A binder for this site has to cover exposed aromatic side chains that lie among threonines, glycines and open stretches of backbone. Burying the rings is generally favorable, but any polar group buried with them loses its water and needs a new partner. The target here was a DUF4430 domain-containing protein from Rhodopirellula, and the binder was a helical minibinder of 68 residues.

Target sequence: MIEDYAPTGEVTFDFVIDDETTKSYVVDNVAAGSTLETLMRNLSSPKMEIGGEGTTAFVNSIEGIATNATRGWTYTVDGEFATKGIGTMELNPPTKIVWKYTTFEEATAEKE

Starting binder: SKKAVREIKREIRRILKEARKKGLGKEEARKFVYEEMEKHFPEVLTKIMPEQLFLFLLNFELVKYAQQ

Structure prediction before any mutation:
């Protein structure tokens, strides 16, 4: 009678907009194995521009704050710098995703 | 390393010159660079630099590419 279950759980997003502003969102019932790209493209907020697809998928802007010549968006998963892009990052809820707008140098320091 | 990052940036720029000659738009150029790096310098994507950081660098260079 009971159908197969896909494990599901909560994914929390923190988008650190600036030193004083973090926008936080909770998405319930996220299936394990979902890609971060798919989840983010389905969010109604914040406003995002995502270029590419799959292996080349990249977050171009969040809340109108766009990648420029010196800064862009990177993310961590449960406090650890993620080595994968959003198109290849498979989620294992519960998961906390934090997005920050940094220089390349700041992002590499986070990885340490 | 800083030397490796400079070399990777140089290769991205070289490949983007080829993309320009082919008349590729930003999205097509992103894919072209990724494929060329994967084909000719696979160790960059697997051993030298995390994929997230590589895409970060690539997209820095694409900002300038799109402005022309």
């Amino acid at each position: 009678m009971i159908e197969d279950y896909a494990p599901t759980g909560e994914v929390t997003f923190d988008f650190v907009i600036d030193d004083e502003t973090t926008k936080s969102y909770v998405v319930d019932n996220v299936a394990a194995g979902s890609t971060l790209e798919t989840l983010m493209r389905n969010l109604s907020s914040p406003k995002m521009e995502i270029g590419g697809e799959g292996t080349t998928a990249f977050v171009n802007s969040i809340e109108g704050i766009a990648t420029n010549a010196t800064r862009g968006w990177t993310y961590t998963v449960d406090g650890e710098f993620a080595t994968k892009g959003i198109g290849t990052m498979e989620l294992n809820p519960p998961t906390k995703i934090v997005w920050k707008y940094t220089t390349f140098e700041e992002a590499t320091a986070e990885k340490e | 390393s800083k030397k490796a990052v400079r070399e990777i940036k140089r290769e991205i720029r070289r490949i983007l010159k080829e993309a320009r000659k082919k008349g590729l738009g930003k999205e097509e150029a992103r894919k072209f660079v990724y494929e060329e790096m994967e084909k000719h310098f696979p160790e960059v994507l697997t051993k030298i630099m995390p994929e997230q950081l590589f895409l970060f660098l690539l997209n820095f260079e694409l900002v300038k590419y799109a402005q022309q």

Every structure and effect below came from comparing computed models of the complex, and nothing was measured. Each mutant was built on the best design so far, which I call the baseline. Mutations are always in the binder, and target residues are labelled as such.

The first mutant combined V5→I, E27→Y and L55→M. V5 had rested on target F104, E27 had hydrogen-bonded to the backbone of target G52, and L55 had lain against target T56 and F58. Predicted binding was much weaker. I5 still reached target F104, but Y27 met target G52 without the hydrogen bond, and M55 only grazed target T55 and T56. Either loss could have mattered, and this mutant did not separate them.

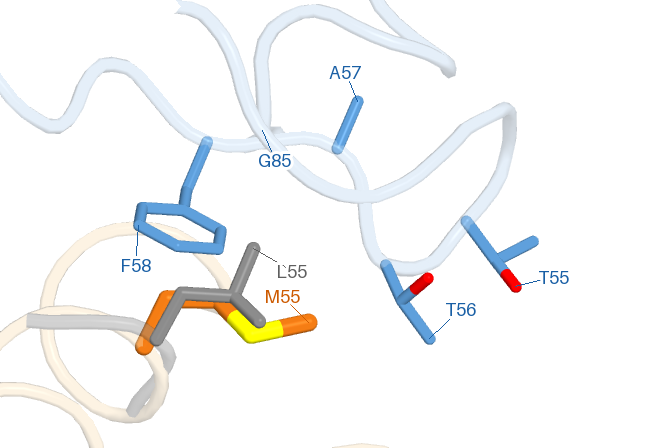
L55→M near target T55, T56 and F58, with the old side chain in gray, the new one in orange and target residues in blue. Dashes in these pictures mark polar contacts in a single prediction; only those that persist from model to model count as bonds in the text.

Next came V5→T, E35→D and E51→R together. V5 had touched target F104, while E35 had no steady partner. E51 had hydrogen-bonded to target T88 and the backbone of target G85, and had paired backbone to backbone with target T83. The predicted effect was positive, and all three mutations entered the baseline. T5 stayed on target F104, D35 made no lasting contact, and R51 kept only the backbone pairing. The contacts did not explain the gain, though they suggested that the glutamate's other hydrogen bonds were dispensable.

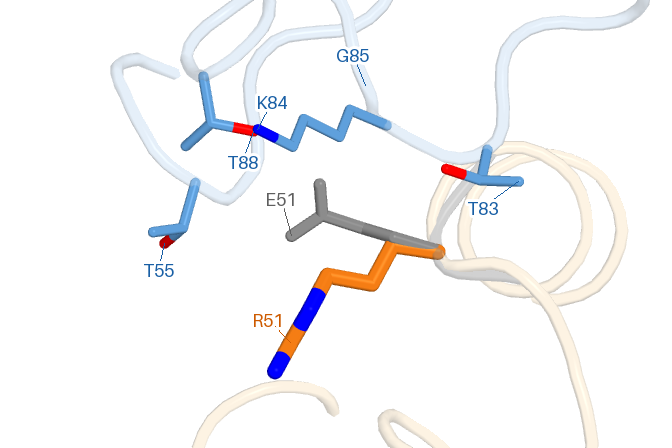
E51→R beside target T83, G85 and T88.

L53→K changed a leucine that had sat among target F81, F104 and T108. Computed binding went down sharply. The lysine reached target F81 and T108 but not F104, and binder P50 lost touch with target K111. A charged amine was probably a poor substitute for hydrocarbon between two aromatic rings.

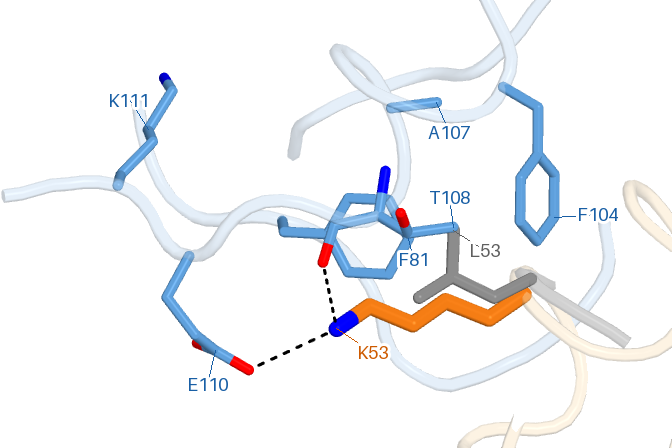
L53→K among target F81, F104 and T108.

L57→N altered another leucine, whose only partner had been target F104. This mutant ranked far worse, and the model could not place it on the target with confidence. There were no new contacts to trust, but a short polar amide would plausibly cover that ring less well than leucine.

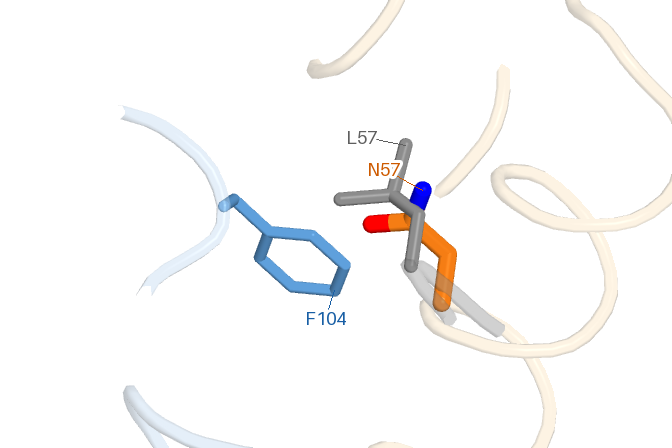
L57→N next to target F104.

Q52→L replaced a glutamine that had lain against target T74, Y75 and F81, hydrogen-bonded to the backbone of target Y75 and A82, and paired its own backbone with target T83. The predicted effect was strongly negative. Leucine kept the backbone pairing and contacted target Y75, A82, T83 and K84, but the other hydrogen bonds were gone. It likely covered polar backbone groups without satisfying them.

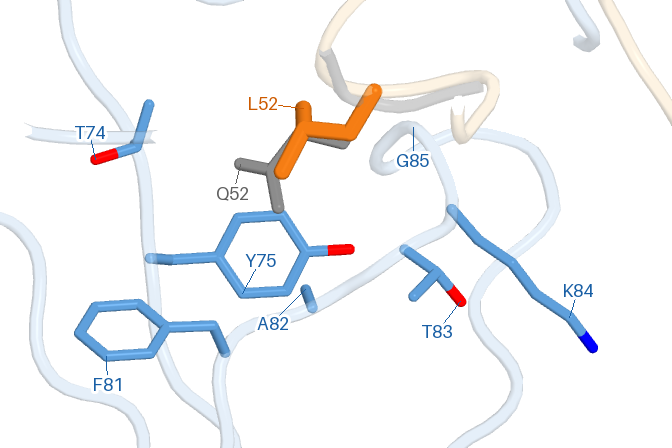
Q52→L with target T74, Y75, F81, A82 and T83.

P50→Q, F60→Y and K64→V were then made together. P50 had touched target T83 and K111, F60 had spread over target T67, A69, T70, R71 and F104, and K64 had just brushed target A69. Predicted binding fell a long way, and no reliable pose emerged. Losing the proline's rigidity or adding a hydroxyl to a packed ring might have been responsible, but no single mutation could be blamed.

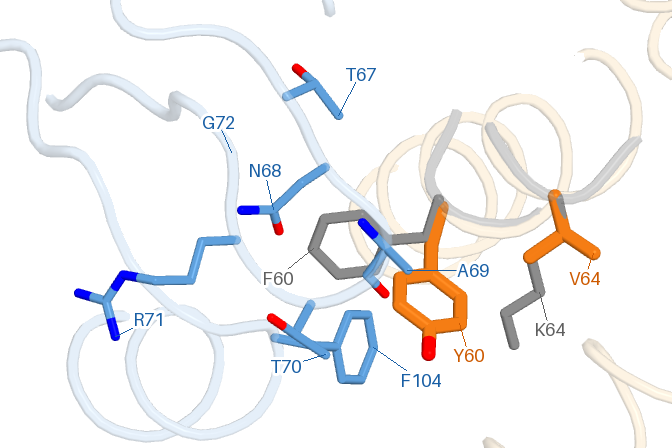
F60→Y and K64→V, laid onto the earlier design's pose, near target T67, A69, T70 and R71.

F56→Y added a hydroxyl to a ring that had contacted target G72, W73, T74, T103, F104 and A107. Computed binding was essentially unchanged, so the baseline kept phenylalanine. The tyrosine lay against target F58, G72, T74 and F104 and hydrogen-bonded to the backbone of target G72, T102 and F104. Those bonds may only have repaid the cost of stripping water from the hydroxyl.

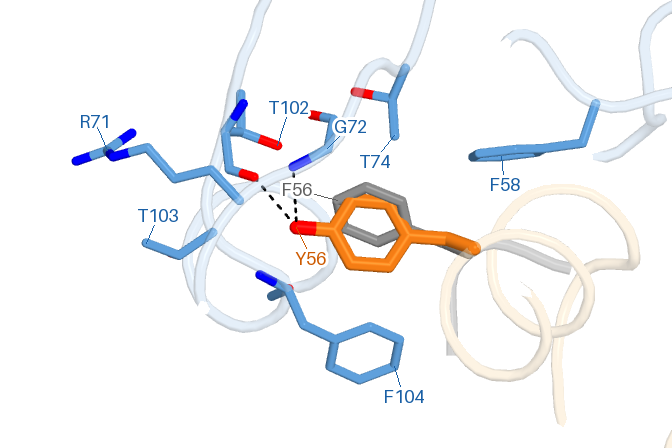
F56→Y among target F58, G72, T74, T102 and F104.

V63→T put a hydroxyl in place of a methyl on a valine that had rested on target T67 and N68. The mutant ranked worse. T63 hardly reached target T67, and binder F60 slipped off target T67 and T70, although binder N59 gained hydrogen bonds to target N60 and T67. Since valine and threonine are similar in shape, the added polarity probably loosened the packing along this loop.

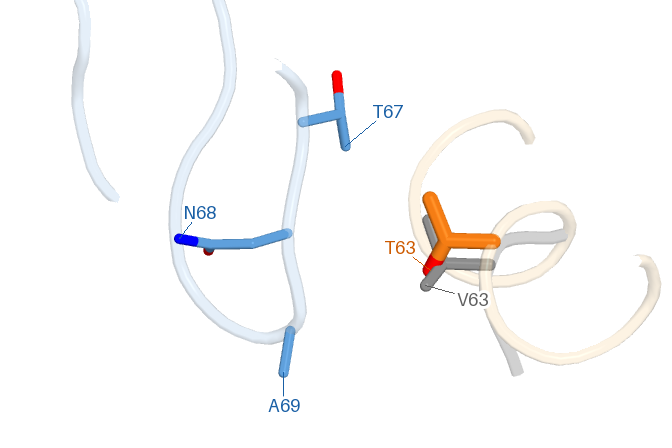
V63→T beside target T67, N68 and A69.

N59→E lengthened and charged a residue that had touched only target F58. Computed binding went up, and E59 joined the baseline. The glutamate kept that contact, reached target T67 and hydrogen-bonded to target N60, while binder R30 picked up target G51 and binder F60 picked up target N68. A carboxylate is a strong hydrogen-bond acceptor, which may have suited the nearby amide and hydroxyl.

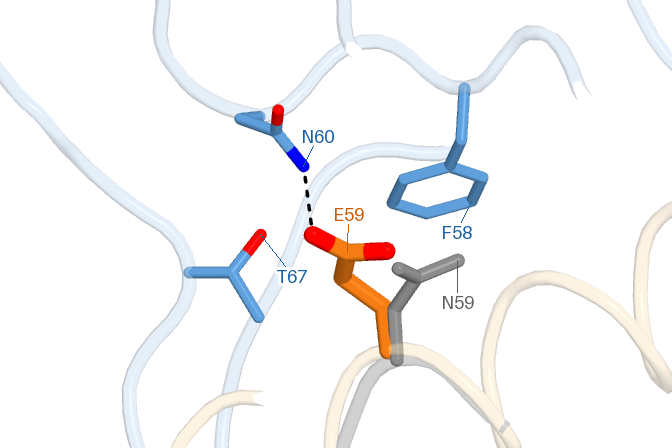
N59→E with target F58, N60 and T67.

With Y34→I, the residue exchanged was a tyrosine that had covered target T55 and T56. Predicted binding became much weaker. Isoleucine reached only target T56, and binder R30 lost target G51 and T56. New contacts between binder R51 and target T55 did not make up for this. The long, flat ring seemed to span the loop in a way that a short branched chain could not.

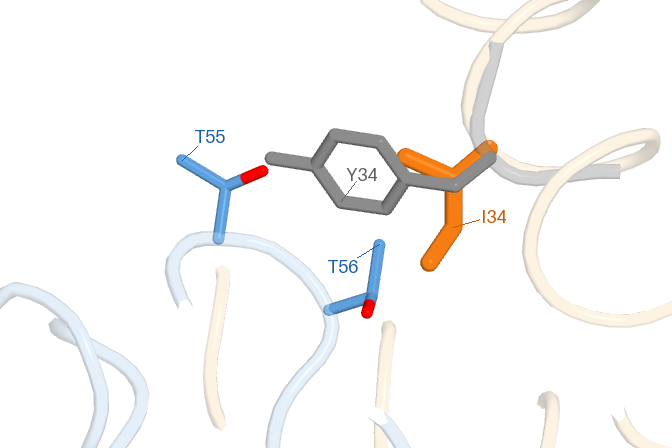
Y34→I next to target T55 and T56.

Another mutant carried R30→K, Y34→N and L53→M. R30 had lain on target G51 and T56, Y34 on target T55 and T56, and L53 on target F81, F104 and T108. It ranked far below the baseline. K30 and N34 each retained only target T56, and M53 contacted target F104, A107 and T108 but left F81. Binder Q52 also lost target F81 and its hydrogen bond to target Y75. The damage could not be apportioned, though removing Y34 had already been costly on its own.

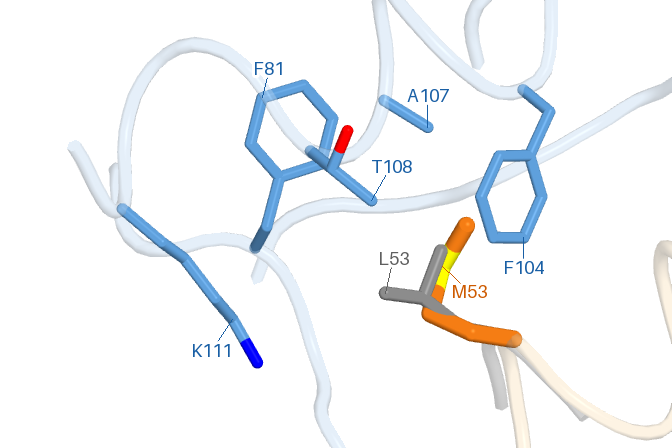
L53→M among target F81, F104, A107 and T108.

L55→N took the leucine on target T56 and F58 to a polar residue of similar size. The predicted effect was large and negative. Asparagine held only target F58, binder E27 lost its hydrogen bond to target G52, and binder R30 came away from target G51 and T56. The leucine may have helped seat this whole edge of the interface.

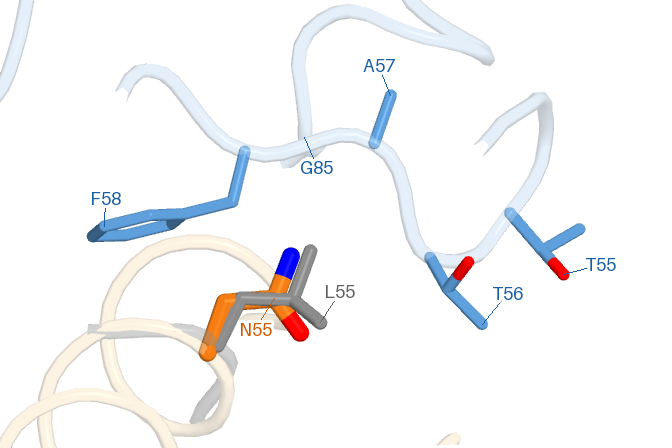
L55→N near target T55, T56 and F58.

L55→W put a much larger side chain in place of the same leucine, between target T56 and F58. Computed binding dropped steeply, and the pose became too uncertain to read. The indole was probably too bulky. Together with the asparagine result, this suggested a need for both nonpolar character and a close fit.

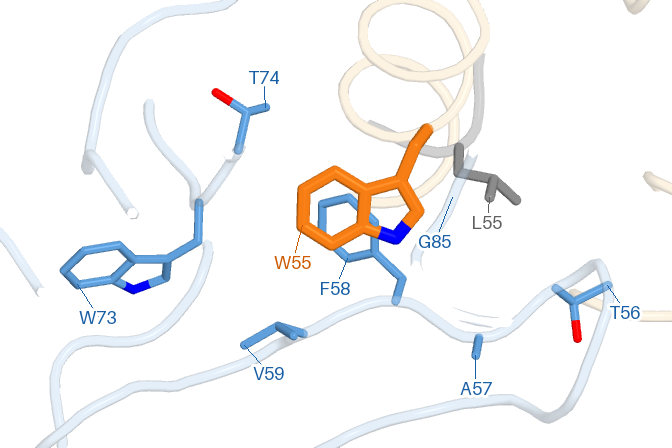
L55→W, laid onto the earlier design's pose, near target T56, F58, W73 and T74.

L53→K was tried again, now with E59 in the baseline and the leucine still on target F81, F104 and T108. Once more, predicted binding was far weaker. The lysine kept only target T108, and binder T5 and M49 both lost target F104. Scattered new contacts, including a hydrogen bond from the backbone of binder S1 to target E110, did not compensate. The repeat strengthened the inference that charge was unwelcome here.

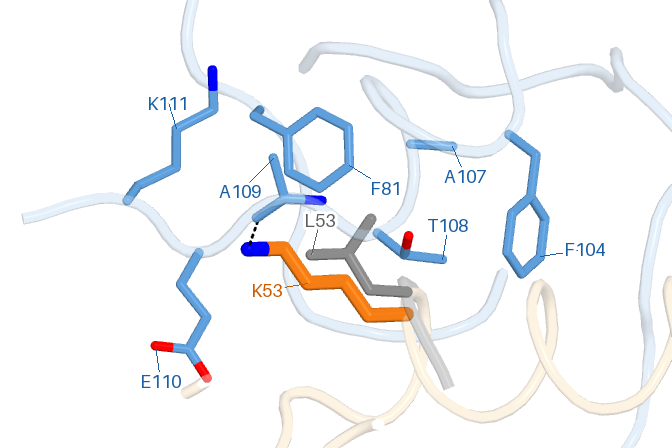
L53→K with target F81, F104, T108 and E110.

F56→M swapped a flexible thioether for the ring, which in this baseline had touched target F58, R71, G72, T74, T103, F104 and A107. The mutant ranked better and became the baseline. Methionine kept all of these except target R71 and T103, while binder F60 lost target N68 and F104. The contacts alone did not account for the improvement. Perhaps a flexible chain fitted this space more comfortably than either rigid ring had.

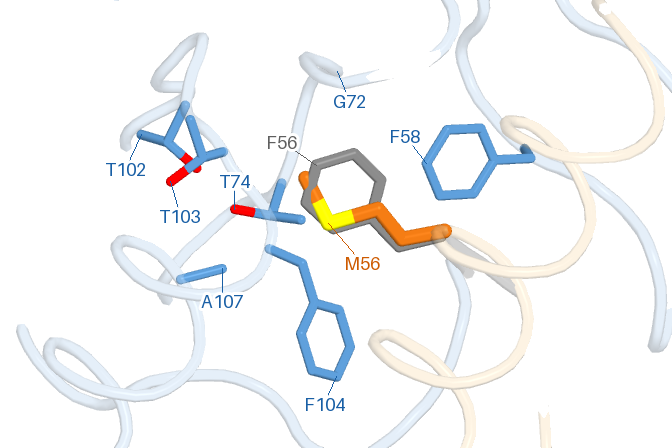
F56→M among target F58, G72, T74, F104 and A107.

E59→D shortened the glutamate that had leaned on target F58 and hydrogen-bonded to target N60. The predicted effect was neutral, and E59 stayed. Aspartate contacted target F58 and T67 and hydrogen-bonded to T67 instead of N60. Having a carboxylate here appeared to matter more than which partner it found.

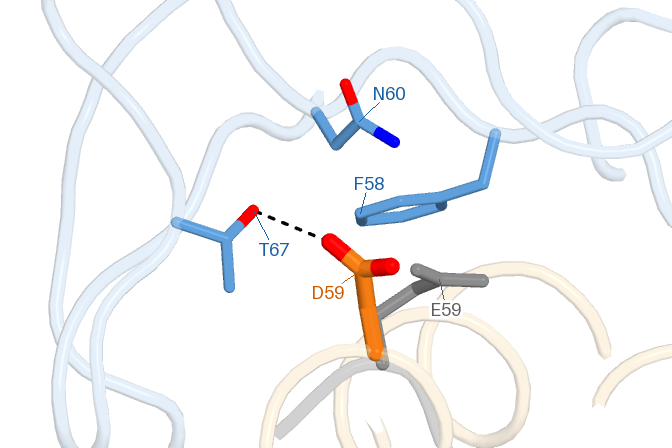
E59→D with target F58, N60 and T67.

L57→P, E59→Y and F60→Y were introduced as a set. L57 had covered target F104, E59 had engaged target F58 and N60, and F60 had lain along target T67, A69, T70 and R71. Computed binding went far down, with no dependable pose. Proline inside a helix breaks backbone hydrogen bonding, making it a natural suspect, but the tyrosines may also have contributed.

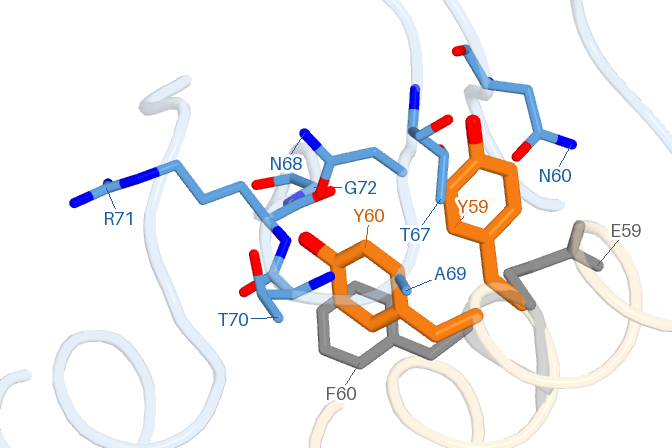
F60→Y and E59→Y, laid onto the earlier design's pose, near target N60, T67, A69 and R71.

The best design overall carried V5→T, E35→D, E51→R, F56→M and N59→E. It ranked far better than the starting binder, and its interface was predicted with confidence.

Final binder: SKKATREIKREIRRILKEARKKGLGKEEARKFVYDEMEKHFPEVLTKIMPRQLFLMLLEFELVKYAQQ

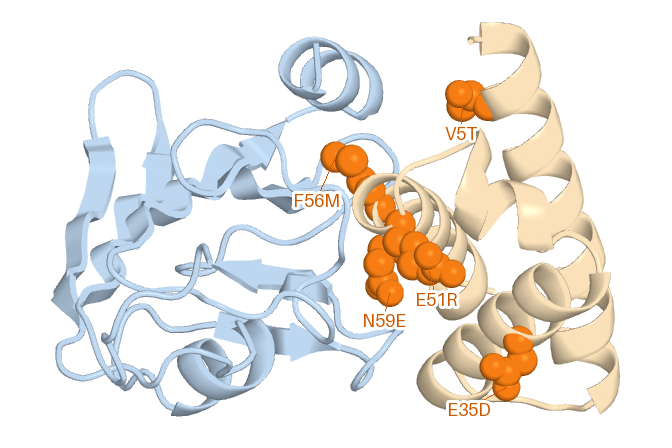
The whole final complex, with the target in pale blue, the binder in pale orange and side chains that differ from the start as orange spheres.

For this target, the predictions favored an interface carried mainly by binder positions 51 to 63, with nonpolar side chains on the target's phenylalanines. That meant leucine at 53 against target F81 and F104, at 57 against target F104, and at 55 against target T56 and F58. At 56, methionine ranked above phenylalanine, and tyrosine offered no advantage.

The preferred polar residues were glutamine at 52, bonded to the target backbone, and an acid of either length at 59, near target N60 and T67. At the edges, the models favored tyrosine at 34 over target T55 and T56, and valine at 63 on target T67 and N68. Binder F60 also covered that second loop, but it was only ever changed in combination, as were E27, R30 and P50, so the case for keeping them was less direct.

The predictions argued against charge at 53, polar replacements at 55, 57 or 63, a bulky ring at 55, a short side chain at 34, and a nonpolar residue that gives up the hydrogen bonds at 52.